Shaping a nanobody against Ribonuclease P protein component 1

The target is Ribonuclease P protein component 1 from the DPANN group: MKKTTIYPHELIGEKIVIVASKNPFNLSISGRVVDETKSTIVVEQKDTKKRLFKNNITIKLVRNGQIINGQELAKRPEERLKGK

The starting binder is a nanobody, numbered sequentially rather than by an antibody scheme: EVQLVESGGGLVQPGGSLRLSCTTSTSNVNILLRGWYRQAPGKQRELVASIMGDGDINYADSMKGRFTISRDNARNTVFLEMNNLTTEDTAVYYCNAVILFRGVVVRDYWGQGTQVTVSS

Co-folded model of the target and the binder:
């Protein structure tokens, strides 16, 4: 609760850019998160949707420019509210 | 190596206007995002405005049509017009670019920042 790192309560609606990926074909993906599970996100770019495993990527949150390792996001949104 | 050169900051009265510019030193690159962020003392860095590579523009909610981002691709420059400034707009403003090289390497570049101070 007292950690200063702020993750969004839920990634849905956030705009992101993939800045690192274990699968290099995902590096140009950017867009709005339209779905999230414990281990994945779905990013919509134009009319194309792509499901990405959080553990394989690092993202940039456009809202604050923060670079986030996807492993830190591999929790349910309510668990992220603990500041971890 | 890519450099981002900001200009246009300074001291301005409340209600005034400023225009920031940021020139990217490289040409013919795949820019995934260009934009402006700001950070006031004691606050976290926040988006002001961005343009995605596909042309999609985002503004932070607090900018409420007072700020306008635009670009001049021929000059590799992005602009931020700031109108109706208040003391709460006082911050260091940073230019940002996210660039994809050769389809395999993404790099996140930041300018050194330019101070904007709104004070009577």
């Amino acid at each position: 609760m007292k950690k200063t790192t702020i993750y969004p309560h839920e990634l849905i609606g956030e705009k992101i850019v993939i800045v690192a990926s274990k699968n290099p074909f995902n590096l140009s993906i950017s867009g709005r998160v339209v779905d999230e599970t414990k281990s994945t996100i779905v990013v919509e770019q134009k009319d194309t949707k792509k499901r990405l495993f959080k553990n394989n990527i690092t993202i940039k949150l456009v809202r604050n420019g923060q670079i986030i390792n996807g492993q830190e996001l591999a929790k349910r949104p309510e668990e992220r509210l603990k500041g971890k | 190596e890519v450099q981002l050169v900001e200009s246009g900051g300074g001291l301005v009265q409340p209600g005034g206007s400023l225009r920031l510019s940021c020139t990217t030193s490289t040409s013919n690159v795949n820019i995934l995002l260009r934009g402006w962020y700001r950070q006031a003392p004691g606050k976290q860095r926040e988006l002001v405005a961005s343009i995605m590579g596909d042309g999609d523009i985002n503004y932070a909610d607090s900018m409420k049509g007072r700020f306008t981002i635009s670009r001049d691709n021929a000059r590799n420059t992005v602009f931020l017009e700031m109108n109706n400034l208040t003391t709460e707009d006082t911050a260091v403003y940073y230019c940002n670019a996210v660039i994809l090289f050769r389809g395999v390497v993404v790099r996140d570049y930041w300018g050194q920042g330019t101070q904007v101070t709104v004070s009577s």

Every structure and binding outcome here is computed, and none has been measured.

Does V106→T, in the binder's CDR3 loop, make it stick better to the target? No, predicted binding stays roughly where it was. Valine lies against the target's V19 and L27. Threonine, similar in shape but carrying a hydroxyl, stays against V19 and hydrogen bonds to its backbone while losing L27. The polar gain may simply offset the nonpolar loss, and V106 is kept.

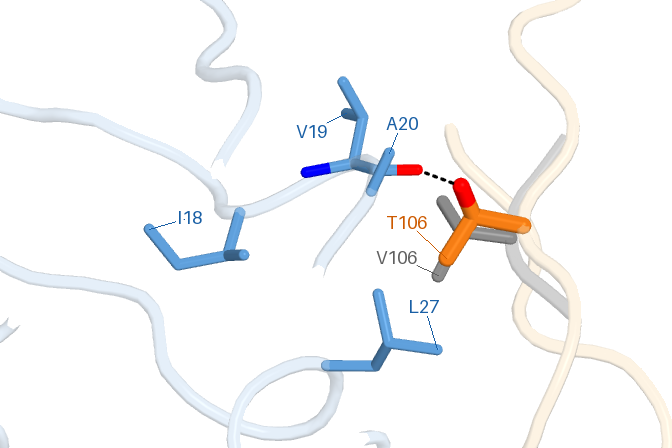
V106→T is shown with the old side chain in gray, the new one in orange, and target residues I18, V19, A20 and L27 in blue. In every panel, a dashed line is a polar contact in that particular model; the text counts only contacts that most of the models share.

Does L32→Q, in CDR1, compromise binding relative to the starting design? No, it is a predicted improvement. Leucine rests on the target's V17, whereas glutamine only brushes V17, L27, S28 and S30. Elsewhere, the binder's M52 settles against target V62 and its D108 against target K60, although its W110 leaves target G65. Since the glutamine's own contacts are so light, the benefit may come from these surrounding shifts. Q32 is carried forward.

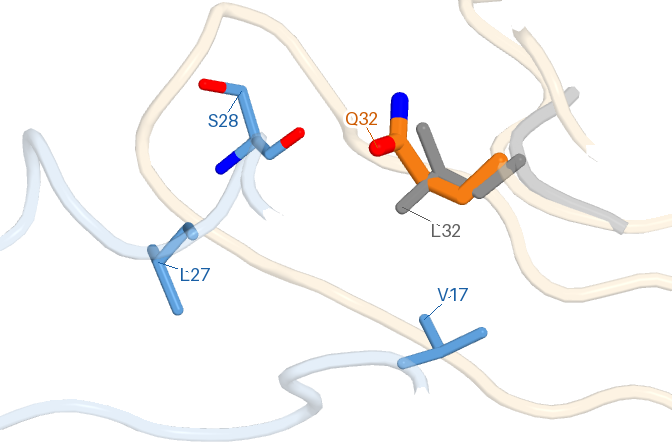
L32→Q is shown with target residues V17, L27 and S28.

What should we expect from D108→N in CDR3? Binding is likely to be greatly impaired relative to the best design so far. The aspartate lies against the target's K60 and forms a salt bridge with it. Asparagine is almost the same size but neutral, and makes only a hydrogen bond to that lysine. So large a loss from so small a change suggests that the negative charge matters, and D108 stays.

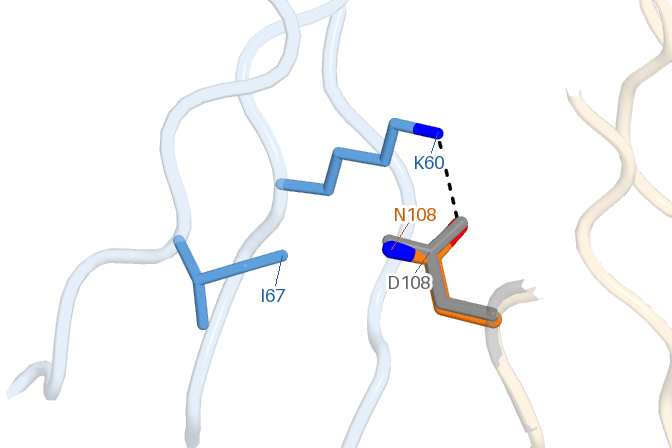
D108→N is shown with target residues K60 and I67.

Would the D108→P variant bind less or more avidly than the best design so far? Far less avidly, according to the prediction. No reliable bound arrangement emerges, so its contacts cannot be described. Proline cannot replace the salt bridge to target K60, and it also restricts the backbone, either of which could contribute. The mutation is dropped.

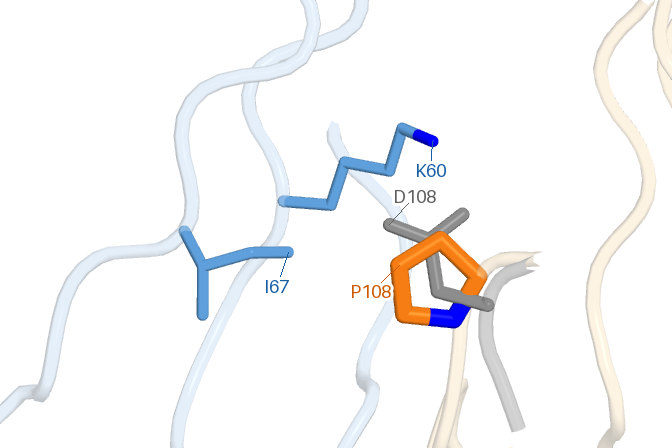
D108→P is laid onto the earlier design's pose, with target residues K60 and I67.

Is the G103→N variant, altered in CDR3, a stronger binder? No, it is predicted to bind about as well. Glycine and asparagine both just graze the target's P24 and L27, so the added side chain seems to find neither a partner nor an obstacle. G103 remains.

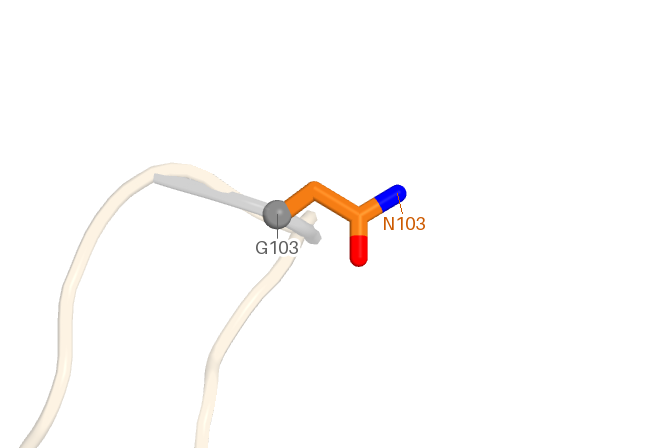
G103→N is shown with no target residue close enough to be drawn.

Does Q32→E in CDR1 help the binder hold the target? No, it makes predicted binding worse. Glutamate keeps glancing contacts with the target's V17 and S28 but loses those with L27 and S30, and the binder's D108 no longer nestles against target K60. A plausible reading is that a charge is unwelcome beside these uncharged residues, which offer it no salt bridge. Q32 stays.

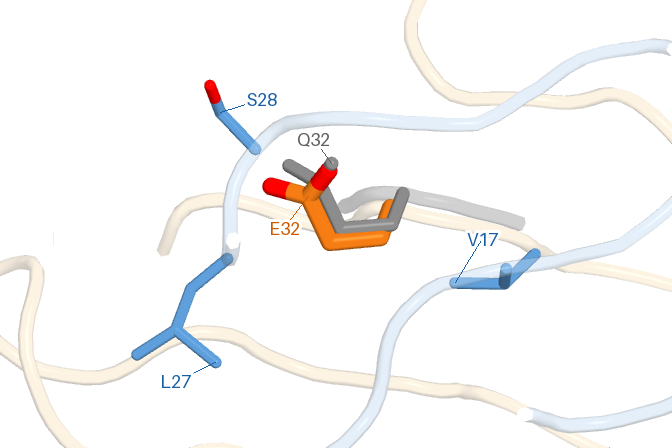
Q32→E is shown with target residues V17, L27 and S28.

Does D54→E, in CDR2, compromise binding? No, in the prediction it matches the best design so far. Aspartate leans on the target's K46, while the longer glutamate finds no lasting contact. The aspartate's contact therefore appears to contribute little, but with nothing gained, the mutation is not adopted.

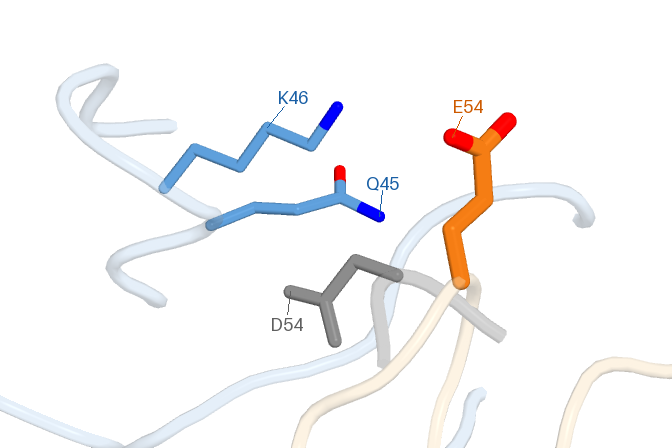
D54→E is shown with target residues Q45 and K46.

What is the expected outcome of M52→F, also in CDR2? Binding is likely improved. Methionine touches the target's V17 and V62, and phenylalanine keeps both while reaching K15, S30 and G31. The binder's W110 also returns to target G65, although its D56 loses a salt bridge to target K15. The broad, rigid ring probably covers these target strands better than a slender, flexible chain does, enough to outweigh the lost charge pair. F52 joins Q32 in the best design so far.

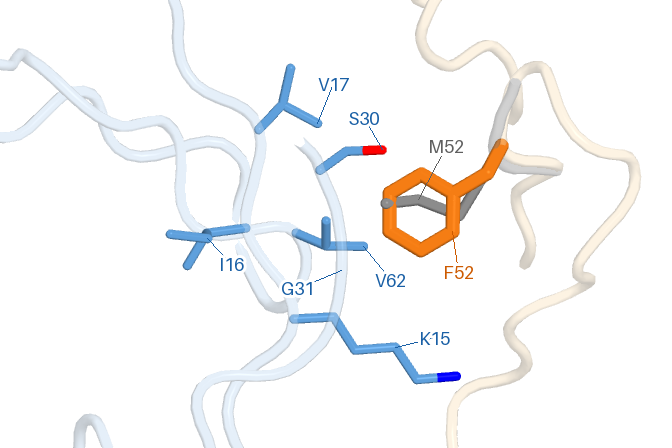
M52→F is shown with target residues K15, I16, V17, S30, G31 and V62.

With F52 in place, does the reversal Q32→L bind less or more avidly? About equally avidly, by prediction. Leucine again sits on the target's V17, replacing glutamine's faint contacts with V17, L27 and S28. Glutamine's earlier advantage is no longer evident, perhaps because F52 now covers more of the surface around V17. A mutation's value can depend on its neighbors. Q32 is retained.

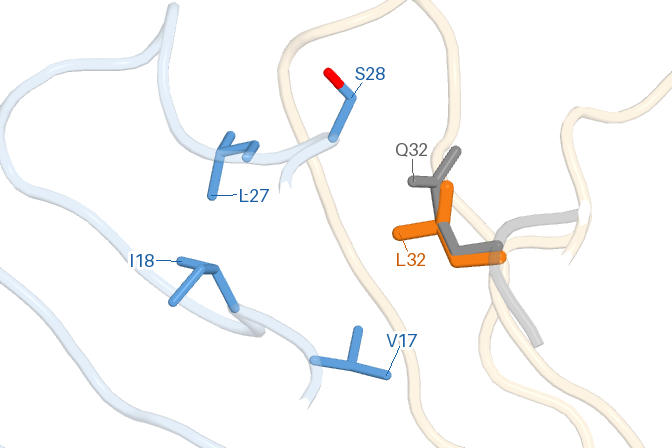
Q32→L is shown with target residues V17, I18, L27 and S28.

Is the V106→L variant in CDR3 a stronger binder? No, it is predicted to be much weaker. Leucine keeps valine's contacts with the target's V19 and L27 and even adds S28. However, the binder's L33 comes away from target V17, and its F52 from target G31 and V62. Given that the valine-sized threonine was tolerated earlier, the larger leucine may be propping the surfaces apart. V106 stays.

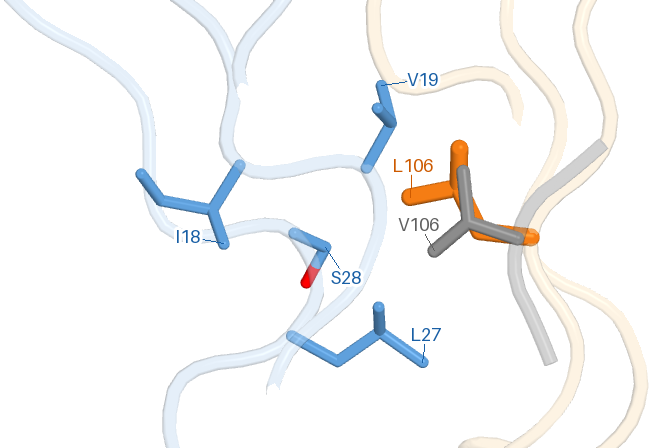
V106→L is shown with target residues I18, V19, L27 and S28.

Does R107→K, next along CDR3, make the binder stick better? No, modelled binding is essentially unchanged. Neither side chain engages the target consistently, and the exchange preserves the positive charge, so the interface has little to respond to. R107 is kept.

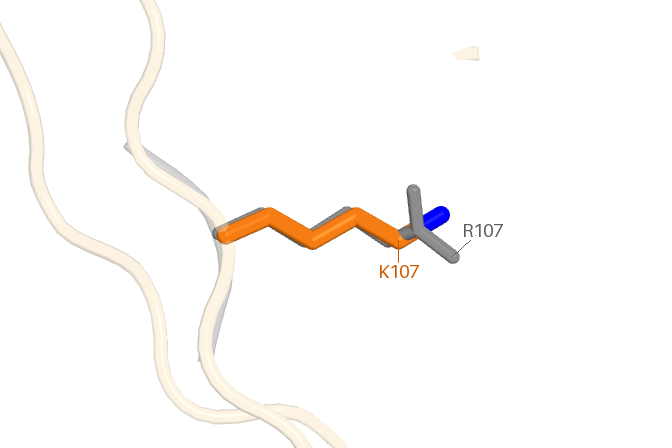
R107→K is shown with no target residue near enough to appear.

Does I57→T, in CDR2, compromise binding relative to the best design so far? Yes, it is predicted to. Both residues only skim the target's K15, and the binder's D56 actually regains its salt bridge to that lysine. The contacts do not explain the loss, and I57 stays.

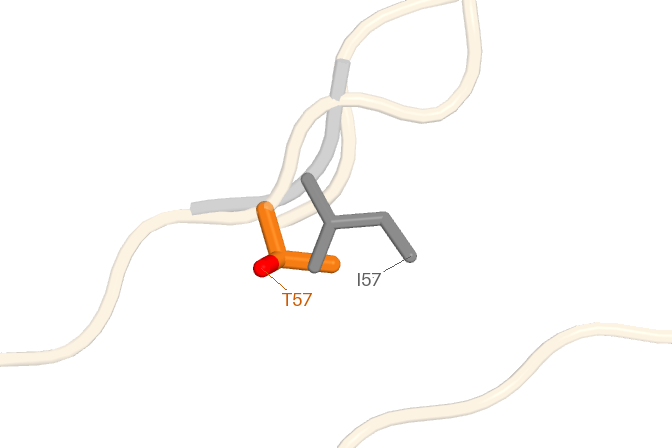
I57→T is shown with no target residue within drawing range.

What outcome would you expect for D108→Y in CDR3? Binding is likely to be severely impaired. The variant cannot be placed on the target with confidence, so there are no new contacts to compare. Tyrosine adds bulk and, like asparagine and proline, removes the charge that pairs with target K60. That shared loss is the simplest explanation for all three results, and D108 is retained.

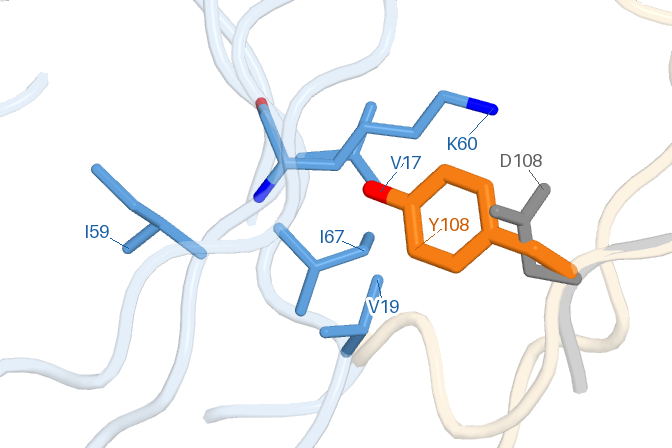
D108→Y is laid onto the earlier design's pose, with target residues V17, V19, I59, K60 and I67.

Does the D54→E variant bind less or more avidly now that F52 is nearby? It is again predicted to bind about equally. This time glutamate keeps the contact with the target's K46 and adds a salt bridge to it. The attraction may be cancelled by the cost of ordering flexible side chains and drawing their charges out of water. The mutation is not carried forward.

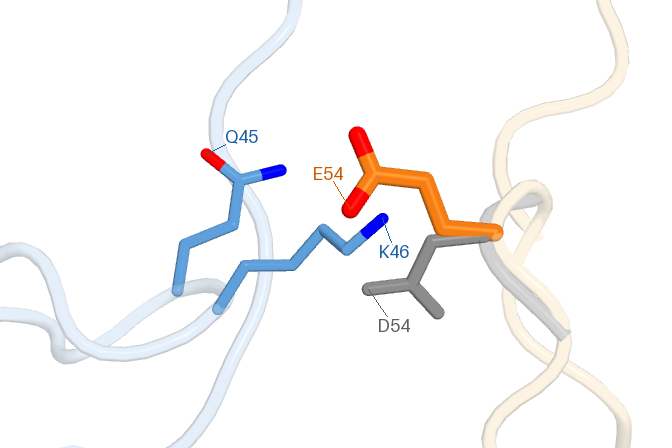
D54→E is shown in the F52 design, with target residues Q45 and K46.

Is the D54→Y variant a stronger binder? Yes, it is predicted to be stronger. Where aspartate meets only the target's K46, tyrosine spreads over S30, G31, Q45 and K46. The binder's L33 also gains contact with target V62, and its V98 with target V17. As glutamate brought no benefit, this site seems to reward coverage more than charge, with the new ring extending the patch that F52 occupies. Y54 is carried forward with Q32 and F52.

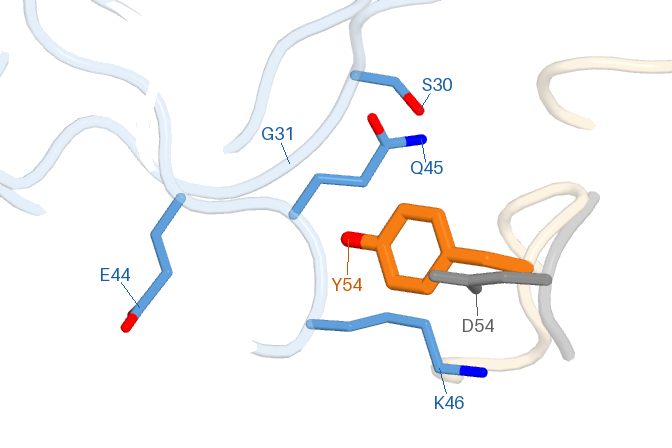
D54→Y is shown with target residues S30, G31, E44, Q45 and K46.

Does N96→V, at the base of CDR3, improve the binder's grip? No, it makes predicted binding worse. Asparagine hydrogen bonds to the target's K60, whereas valine has no polar side-chain group and makes no persistent contact. The lysine appears to benefit from this polar partner alongside the binder's D108, and N96 stays.

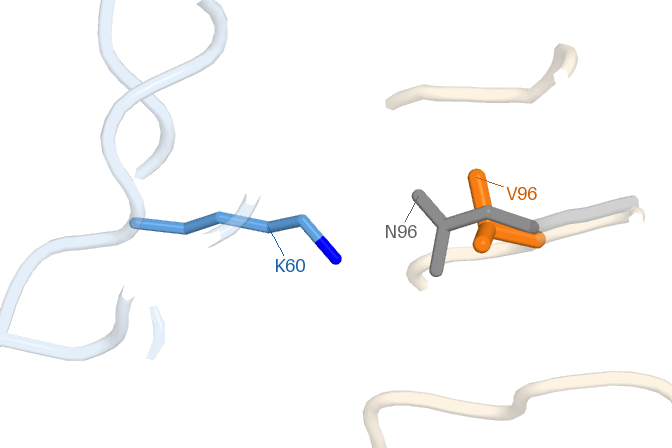
N96→V is shown with target residue K60.

Does I57→L, in CDR2, compromise binding? No, it is computed to match the best design so far. Leucine, like isoleucine, makes only marginal contact with the target's K15. Set beside the threonine result, this hints that a sizeable nonpolar residue helps here, perhaps by supporting the binder's own loop. I57 is kept.

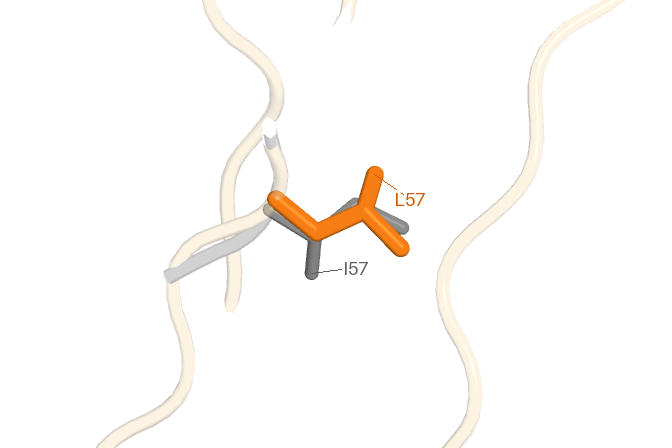
I57→L is shown with no target residue close enough to be drawn.

The best design overall carries L32→Q, M52→F and D54→Y. It is predicted to bind far better than the starting nanobody, and its interface is modelled with confidence.

Its sequence is: EVQLVESGGGLVQPGGSLRLSCTTSTSNVNIQLRGWYRQAPGKQRELVASIFGYGDINYADSMKGRFTISRDNARNTVFLEMNNLTTEDTAVYYCNAVILFRGVVVRDYWGQGTQVTVSS

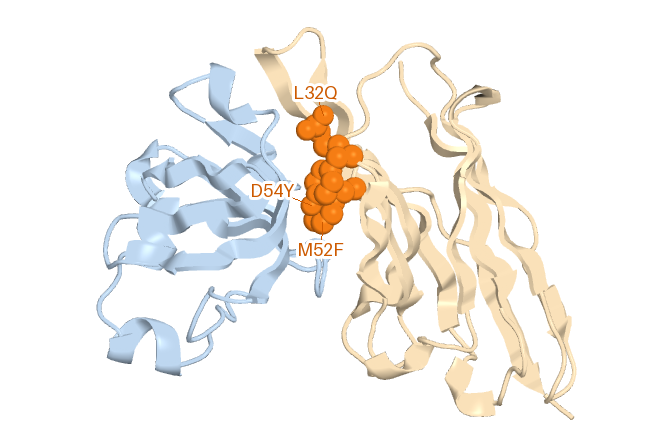
The whole final complex is shown with the target in pale blue, the binder in pale orange, and the side chains that differ from the start as orange spheres.

What, then, does this target want from a binder? The predictions favor aromatic side chains at binder positions 52 and 54, with phenylalanine over the target's K15, V17 and V62, tyrosine reaching its Q45 and K46, and both covering its S30 and G31. They also favor polar partners for target K60, namely aspartate at binder position 108 and asparagine at 96. That salt bridge seems special, since gaining one to target K15 or K46 does not accompany any improvement. At binder position 106, facing target V19, they favor a small branched residue such as valine or threonine.

Around these positions, the binder's L33, V98 and L100 add nonpolar contacts, and its framework residues Y37, R45, L47 and W110 hold the target's stretch from V62 to G65, partly through hydrogen bonds to its backbone. None of these binder residues is varied, so their importance is inferred from the structure alone. Binder position 32 accepts glutamine or leucine once F52 is present, and positions 103 and 107 tolerate the mutations tried. The predictions favor a binder that avoids a negative charge at 32, threonine at 57, loss of the hydrogen bond at 96 and, above all, extra bulk at 106 or loss of the aspartate at 108.